A methionine at the start of a helix marks the site on ClpS, the adapter protein of the ATP-dependent Clp protease, where the nanobody studied here is modelled to sit. Every structure below is computed, and every statement about binding traces back to a prediction rather than a measurement.

Target sequence: MHAHSQTRLTFNQDPPHEQEDGASGLAVEEAKPILQAPPMYKVVLFNDDYTPMDFVVEVLETFFSLNRELATKIMLTVHTEGRAVCGLFTRDIAETKATQVNQYARESQHPLLCEIEKDG

Starting nanobody: EVQLVESGGGLVQPGRSLTLSCAASGFDVYYYFIGWYRQAPGKQRELVAAIILDYIKYADSVKGRFTISRDNAKNSIYLQMNSLRPEDTALYYCARPKLLRGPGSADVWGQGTQVTVSS

Folding the sequences together gives this model.
Amino acid sequence: MHAHSQTRLTFNQDPPHEQEDGASGLAVEEAKPILQAPPMYKVVLFNDDYTPMDFVVEVLETFFSLNRELATKIMLTVHTEGRAVCGLFTRDIAETKATQVNQYARESQHPLLCEIEKDG
Amino acid sequence: EVQLVESGGGLVQPGRSLTLSCAASGFDVYYYFIGWYRQAPGKQRELVAAIILDYIKYADSVKGRFTISRDNAKNSIYLQMNSLRPEDTALYYCARPKLLRGPGSADVWGQGTQVTVSS
């Protein structure tokens, strides 16, 4: 189970509480931008014929904080479908996760590949 | 220490049934790909059936005749072999392969149990 993100932003429209005097009607105040949720990125693992199944499970548990059952299910999805989504994060976090996974795989002498993909 | 111990092999007549057992120790069979492999004289070892979580895979030659199952409480897997044929004669191994596909090696093999189907 990957953690469900609490990064969802509530859109708030700033009400125009203050009105400027005679010049205020002149200033078409630029409406404050409505904050949008940051774009999210999938972190994806890809199948290969050489990385042991146990290592993939270890990666999922370690870097995505998944419990063993969910990590094993995702590992099986990588094998059976060729790829699997490990989690959904903001761009900076997703990039960090992919970098950490790839570095750990290479240090462990496995060709496991992890990339990010924009969600949507 | 990780171990796999097979039992249940024997001599049976064609058309009869046999159940193989594989007792595992040192790891939880639920979380690992565990399977039955067989090697007939002069042939390469082949996968017969395997199980991990709720995923089960069978060789085409045994589909509909063989059933793999797991008992988590006994940390064991079983192979129910029905409608046995002479071509099922082989040394049957329980194993934990490192890879589901490709050039596989297992990190744990059992000793093997002989199944001979002959009239």

Numbering runs sequentially along each chain, with no antibody scheme. The methionine is target M53, which touches binder F33 and shares a backbone hydrogen bond with binder K98. Around it, CDR1 reaches target D54, R68 and E69, CDR2 lies along target T72, K73, L76 and T80, and CDR3 meets target D49, Y50 and H79. Each step mutates the template, meaning the best design so far.

Step 1 is L99->Y in CDR3, where the leucine rests against target D49 and Y50. Once this mutation is made, the predicted interaction with the target is strengthened. The tyrosine lies along target Y50, T51 and P52, and its broad ring may fit that loop better than leucine does. Y99 joins the template.

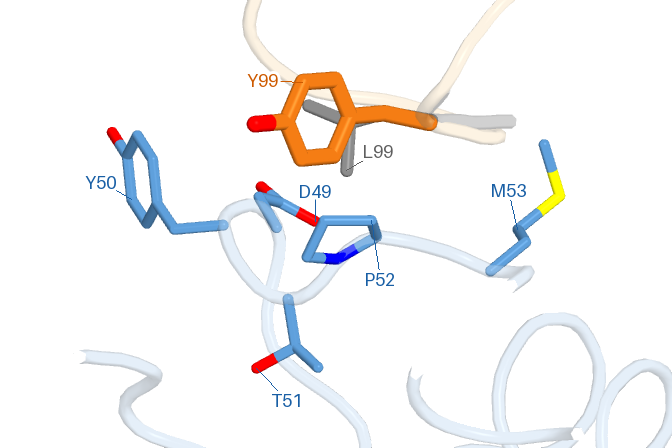
L99->Y beside target D49 through M53, with the old side chain in gray, the new one in orange and target residues in blue. Here and below, any dashes link polar atoms that lie close in one sampled model; the text counts only contacts that most of the models share.

Step 2 is Y31->E in CDR1, replacing a ring that leans on target R68 and E69. The mutation greatly weakens predicted binding. The variant cannot be placed reliably, so its contacts are unknown. Plausibly it misses the ring's packing, and a negative charge near target E69 outweighs any attraction to R68. Y31 stays.

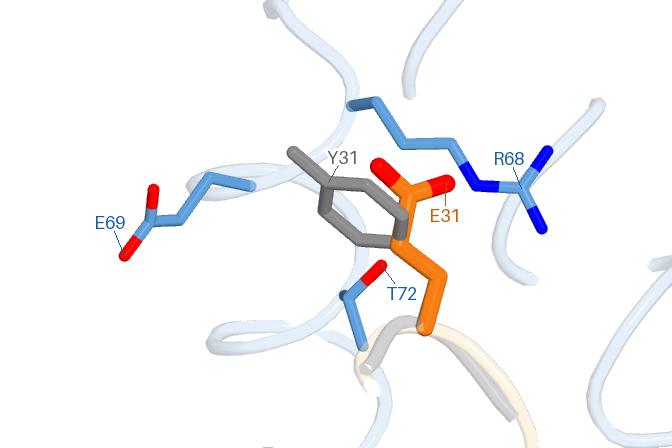
Y31->E laid onto the earlier design's pose, near target R68, E69 and T72.

Step 3, Y99->G, removes the side chain lying along target Y50, T51 and P52. In silico, the variant's affinity falls far below the template's, and no dependable pose emerges. Glycine offers the target loop no side chain and may also loosen CDR3. The template keeps Y99.

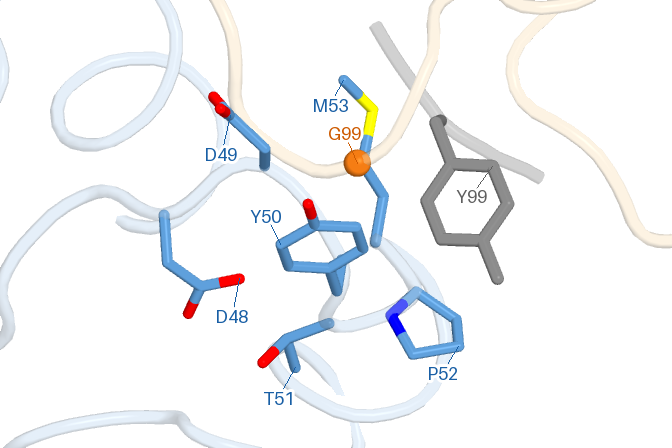
Y99->G with target residues D48 through M53.

Step 4 is G102->H, at a CDR3 position with no consistent target contact. Bearing this mutation, the binder is predicted to bind with about the same strength. The histidine touches target D49 and hydrogen-bonds to its backbone, while binder R101 loses its salt bridge to that same aspartate. The gain and loss may cancel, and G102 stays.

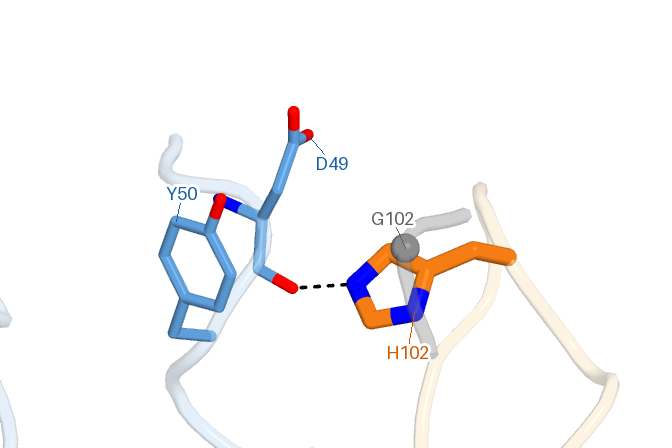
G102->H next to target D49 and Y50.

Step 5, Y99->D, puts a short acid in place of the ring that covers target Y50, T51 and P52. On this prediction, binding would be about the same. The aspartate touches target P52 and hydrogen-bonds to the backbone of M53. Elsewhere, binder Y31 and Y32 add contacts with target R68, and binder F33 reaches target M75, while binder Y32, Y55 and L100 lose their packing against target D54, T80 and H79, respectively. A polar bond and a shifted fit appear to compensate for the ring. The template is unchanged.

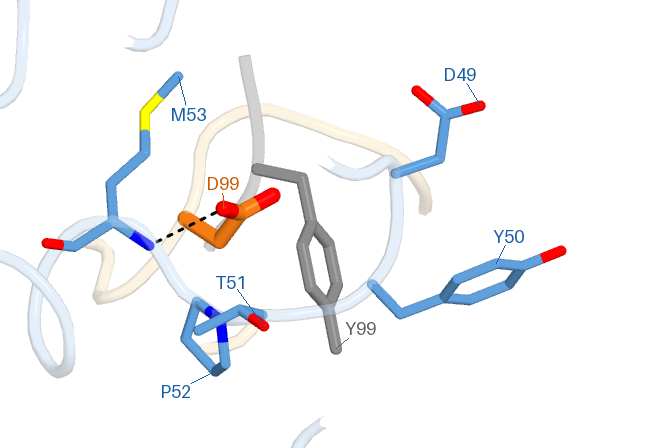
Y99->D alongside target D49 through M53.

Step 6 is Y32->S in CDR1, where the tyrosine sits against target D54. The computed affinity shows no real departure from the template. Serine makes no lasting target contact, and the salt bridge from binder R101 to target D49 also disappears. This suggests that neither the ring nor the bridge is essential here. Y32 is retained.

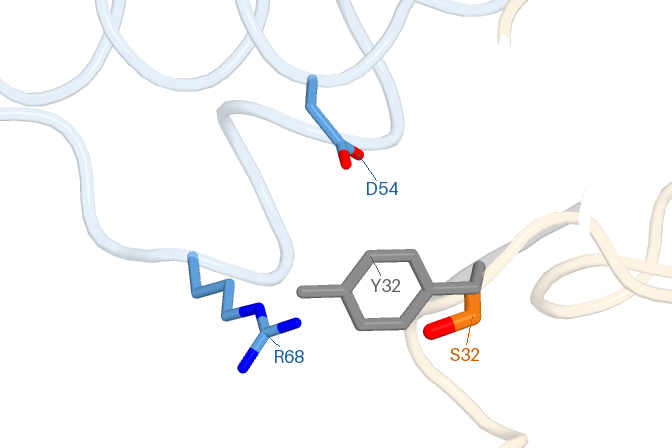
Y32->S with target D54 and R68.

Step 7 is Y30->R in CDR1, whose tyrosine both touches and hydrogen-bonds to target E69. With the mutation made, the modelled interaction stays about as it is in the template. Arginine could in principle pair with the glutamate, but it settles on no target residue. The tyrosine's contacts seem to contribute little, though it remains in the template.

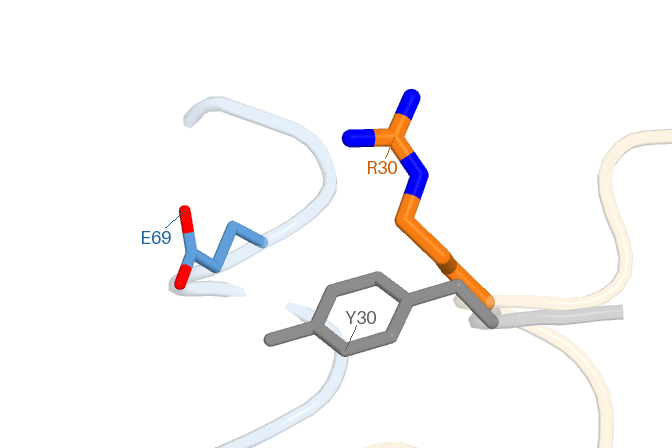
Y30->R near target E69.

Step 8 is L53->H in CDR2, where the binder's leucine lies against target T72 and K73. This mutation sharply weakens predicted binding. The histidine holds no steady contact, and binder Y31 loses its packing against target E69. Leucine probably suits the threonine methyl group and the lysine's hydrocarbon stem better than a polar ring does. Binder L53 stays.

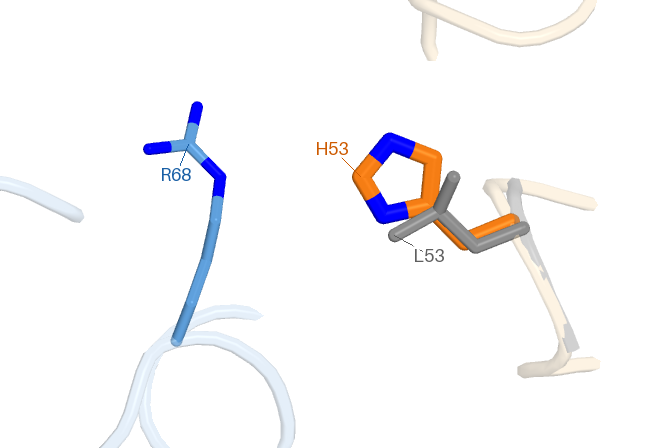
L53->H with target R68, the old binder laid onto the new pose.

Step 9 is F33->L in CDR1, where the phenylalanine contacts target M53. In silico, affinity improves greatly over the template. The leucine still touches that methionine, and binder L53 now reaches target L76 too. A smaller hydrophobic side chain may let the neighboring loops settle more closely, although the contacts change too little to explain so large an effect. L33 joins Y99 in the template.

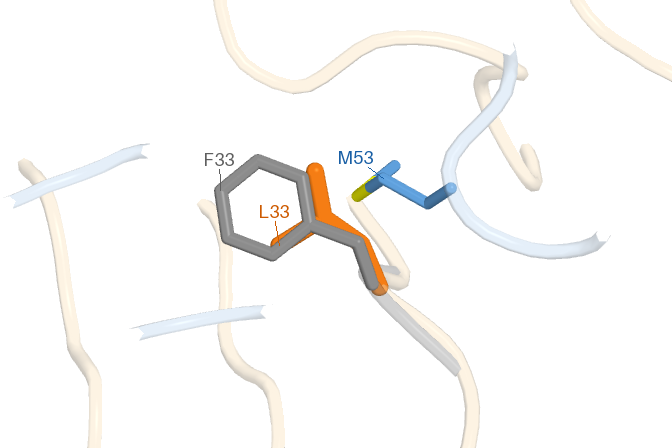
F33->L beside target M53.

Step 10 applies Y99->G to the new template, in which the tyrosine still spans target Y50, T51 and P52. With glycine there, the binder is expected to bind far less strongly. As in step 3, no reliable pose is found, so L33 apparently cannot make up for the missing side chain. Y99 is kept.

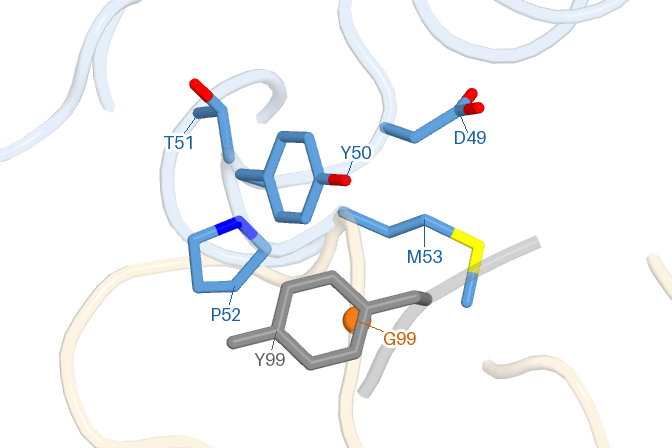
Y99->G superimposed on the earlier design's pose, with target D49 through M53.

Step 11 is Y30->V, replacing the ring that touches and hydrogen-bonds to target E69. On this prediction, the mutation would make binding little different. Valine has no persistent contact with the target. Two quite different replacements now give up the E69 contacts without evident cost, which points to a permissive position. The template stands.

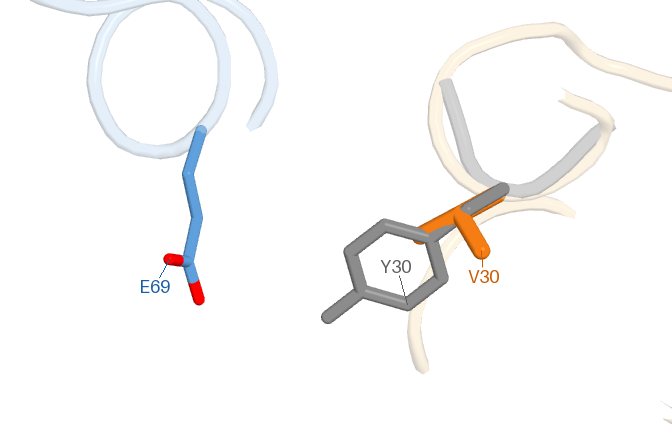
Y30->V shown with target E69.

Step 12 is L100->Q in CDR3, where the leucine rests against target H79. The computed affinity shows a steep decline from the template, and the variant has no trustworthy pose. Glutamine is close to leucine in size, so its polarity is the likelier cause. The mutation is dropped.

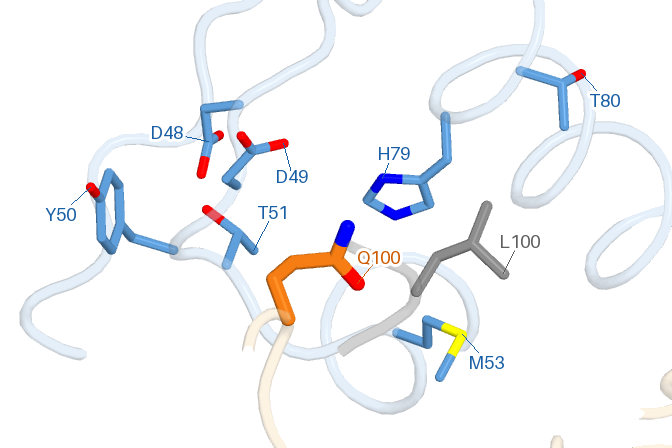
L100->Q laid onto the earlier design's pose, among target residues including Y50, M53, H79 and T80.

Step 13, Y99->Q, puts a flexible amide where the ring meets target Y50, T51 and P52. Once it is made, the predicted interaction is severely undermined. Glutamine touches target Y50 and hydrogen-bonds to its backbone, but leaves T51 and P52. Tyrosine and aspartate both reach target P52, whereas glutamine and the original leucine do not, so that end of the loop may matter most. The inference is tentative, since aspartate is tested only with F33 present. Y99 stays.

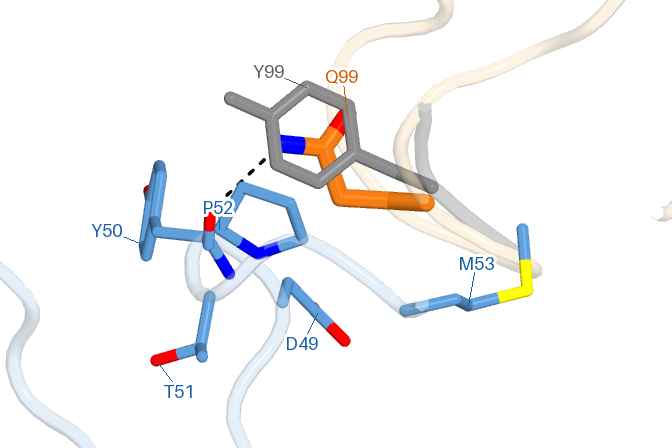
Y99->Q beside target D49 through M53.

Step 14 is L100->E, exchanging the leucine next to target H79 for an acid. The mutation greatly weakens modelled binding, and the pose is too uncertain to read contacts from. As neutral glutamine also fares badly, the loss of hydrophobic surface is a simpler explanation than charge alone. The template is unchanged.

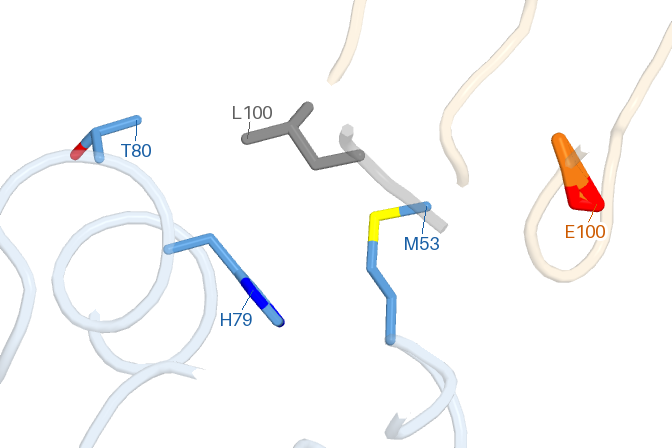
L100->E overlaid on the earlier design's pose, with target M53, H79 and T80.

Step 15, L100->W, replaces that same leucine against target H79 with an indole. In silico, the variant's affinity improves over the template. Tryptophan contacts target M53, L76, H79 and T80. Binder Y55 takes over from binder L53 in touching target L76, and binder Y32 loses its packing against target D54. The large ring probably fills a mostly nonpolar space between the methionine and the neighboring helix. W100 is carried forward.

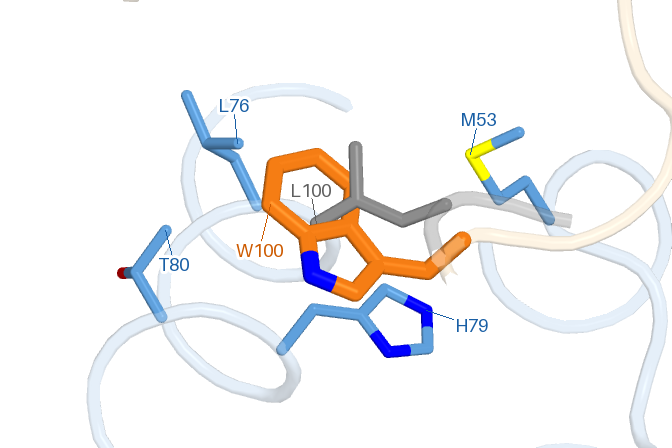
L100->W among target M53, L76, H79 and T80.

Step 16 is W100->I, replacing the ring that spans target M53, L76, H79 and T80. Bearing isoleucine, the binder is predicted to bind less strongly. Of those contacts only H79 remains, and binder Y55 loses target L76. Hydrophobic character alone seems insufficient to match tryptophan without its reach. W100 stays.

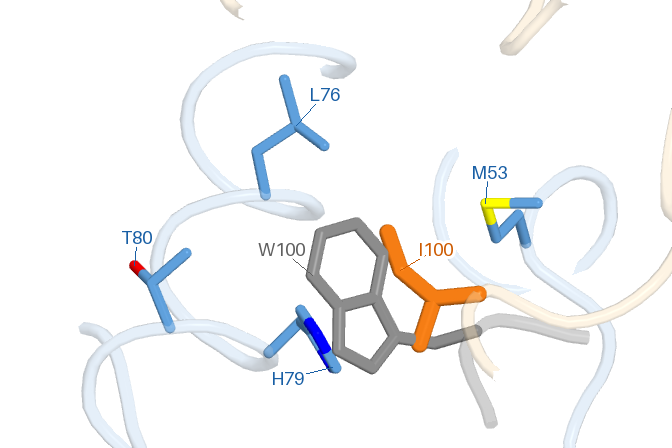
W100->I with target M53, L76, H79 and T80.

Step 17 is P97->A in CDR3, where the proline only grazes target M53. On this prediction, binding would be essentially no different. Alanine brushes the methionine just as lightly. Contact with target L76 passes from binder Y55 to binder L53, and binder D107 no longer sits near the like charge of target D54. These shifts appear minor or mutually offsetting, and P97 is retained.

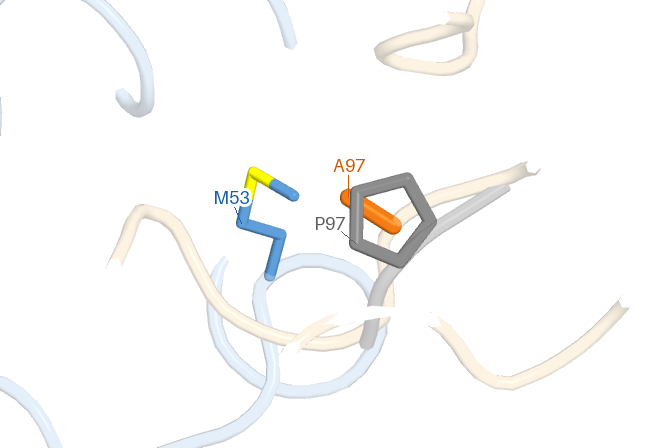
P97->A near target M53.

The best design overall is the template from step 15, F33->L + L99->Y + L100->W. It is predicted to bind far better than the starting nanobody, and its interface is modelled with confidence.

Final nanobody: EVQLVESGGGLVQPGRSLTLSCAASGFDVYYYLIGWYRQAPGKQRELVAAIILDYIKYADSVKGRFTISRDNAKNSIYLQMNSLRPEDTALYYCARPKYWRGPGSADVWGQGTQVTVSS

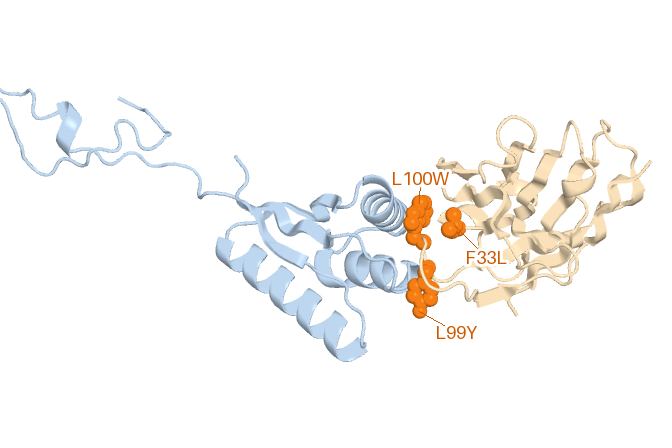
The whole final complex, with the target in pale blue, the binder in pale orange and the side chains from F33->L + L99->Y + L100->W as orange spheres.

For this target, the predictions favor hydrophobic side chains of well-matched size around target M53: leucine over phenylalanine at binder position 33, but tryptophan over leucine or isoleucine at position 100, where the ring also reaches target L76, H79 and T80. At binder position 99 they favor tyrosine along target Y50 through P52, with aspartate comparable in the one template where it is tried. They also favor keeping binder Y31 against target R68 and E69, and binder L53 against target T72 and K73. The packing of binder I52 and Y55 and the backbone hydrogen bond of binder K98 are present at both start and finish, but no step mutates those residues.

Binder positions 30, 32, 97 and 102 tolerate the replacements tried, without predicted gain. The changes to avoid in the binder are glutamate at 31, histidine at 53, glycine or glutamine at 99, and glutamine or glutamate at 100, each of which gives up a nonpolar or aromatic side chain at a large cost in predicted binding.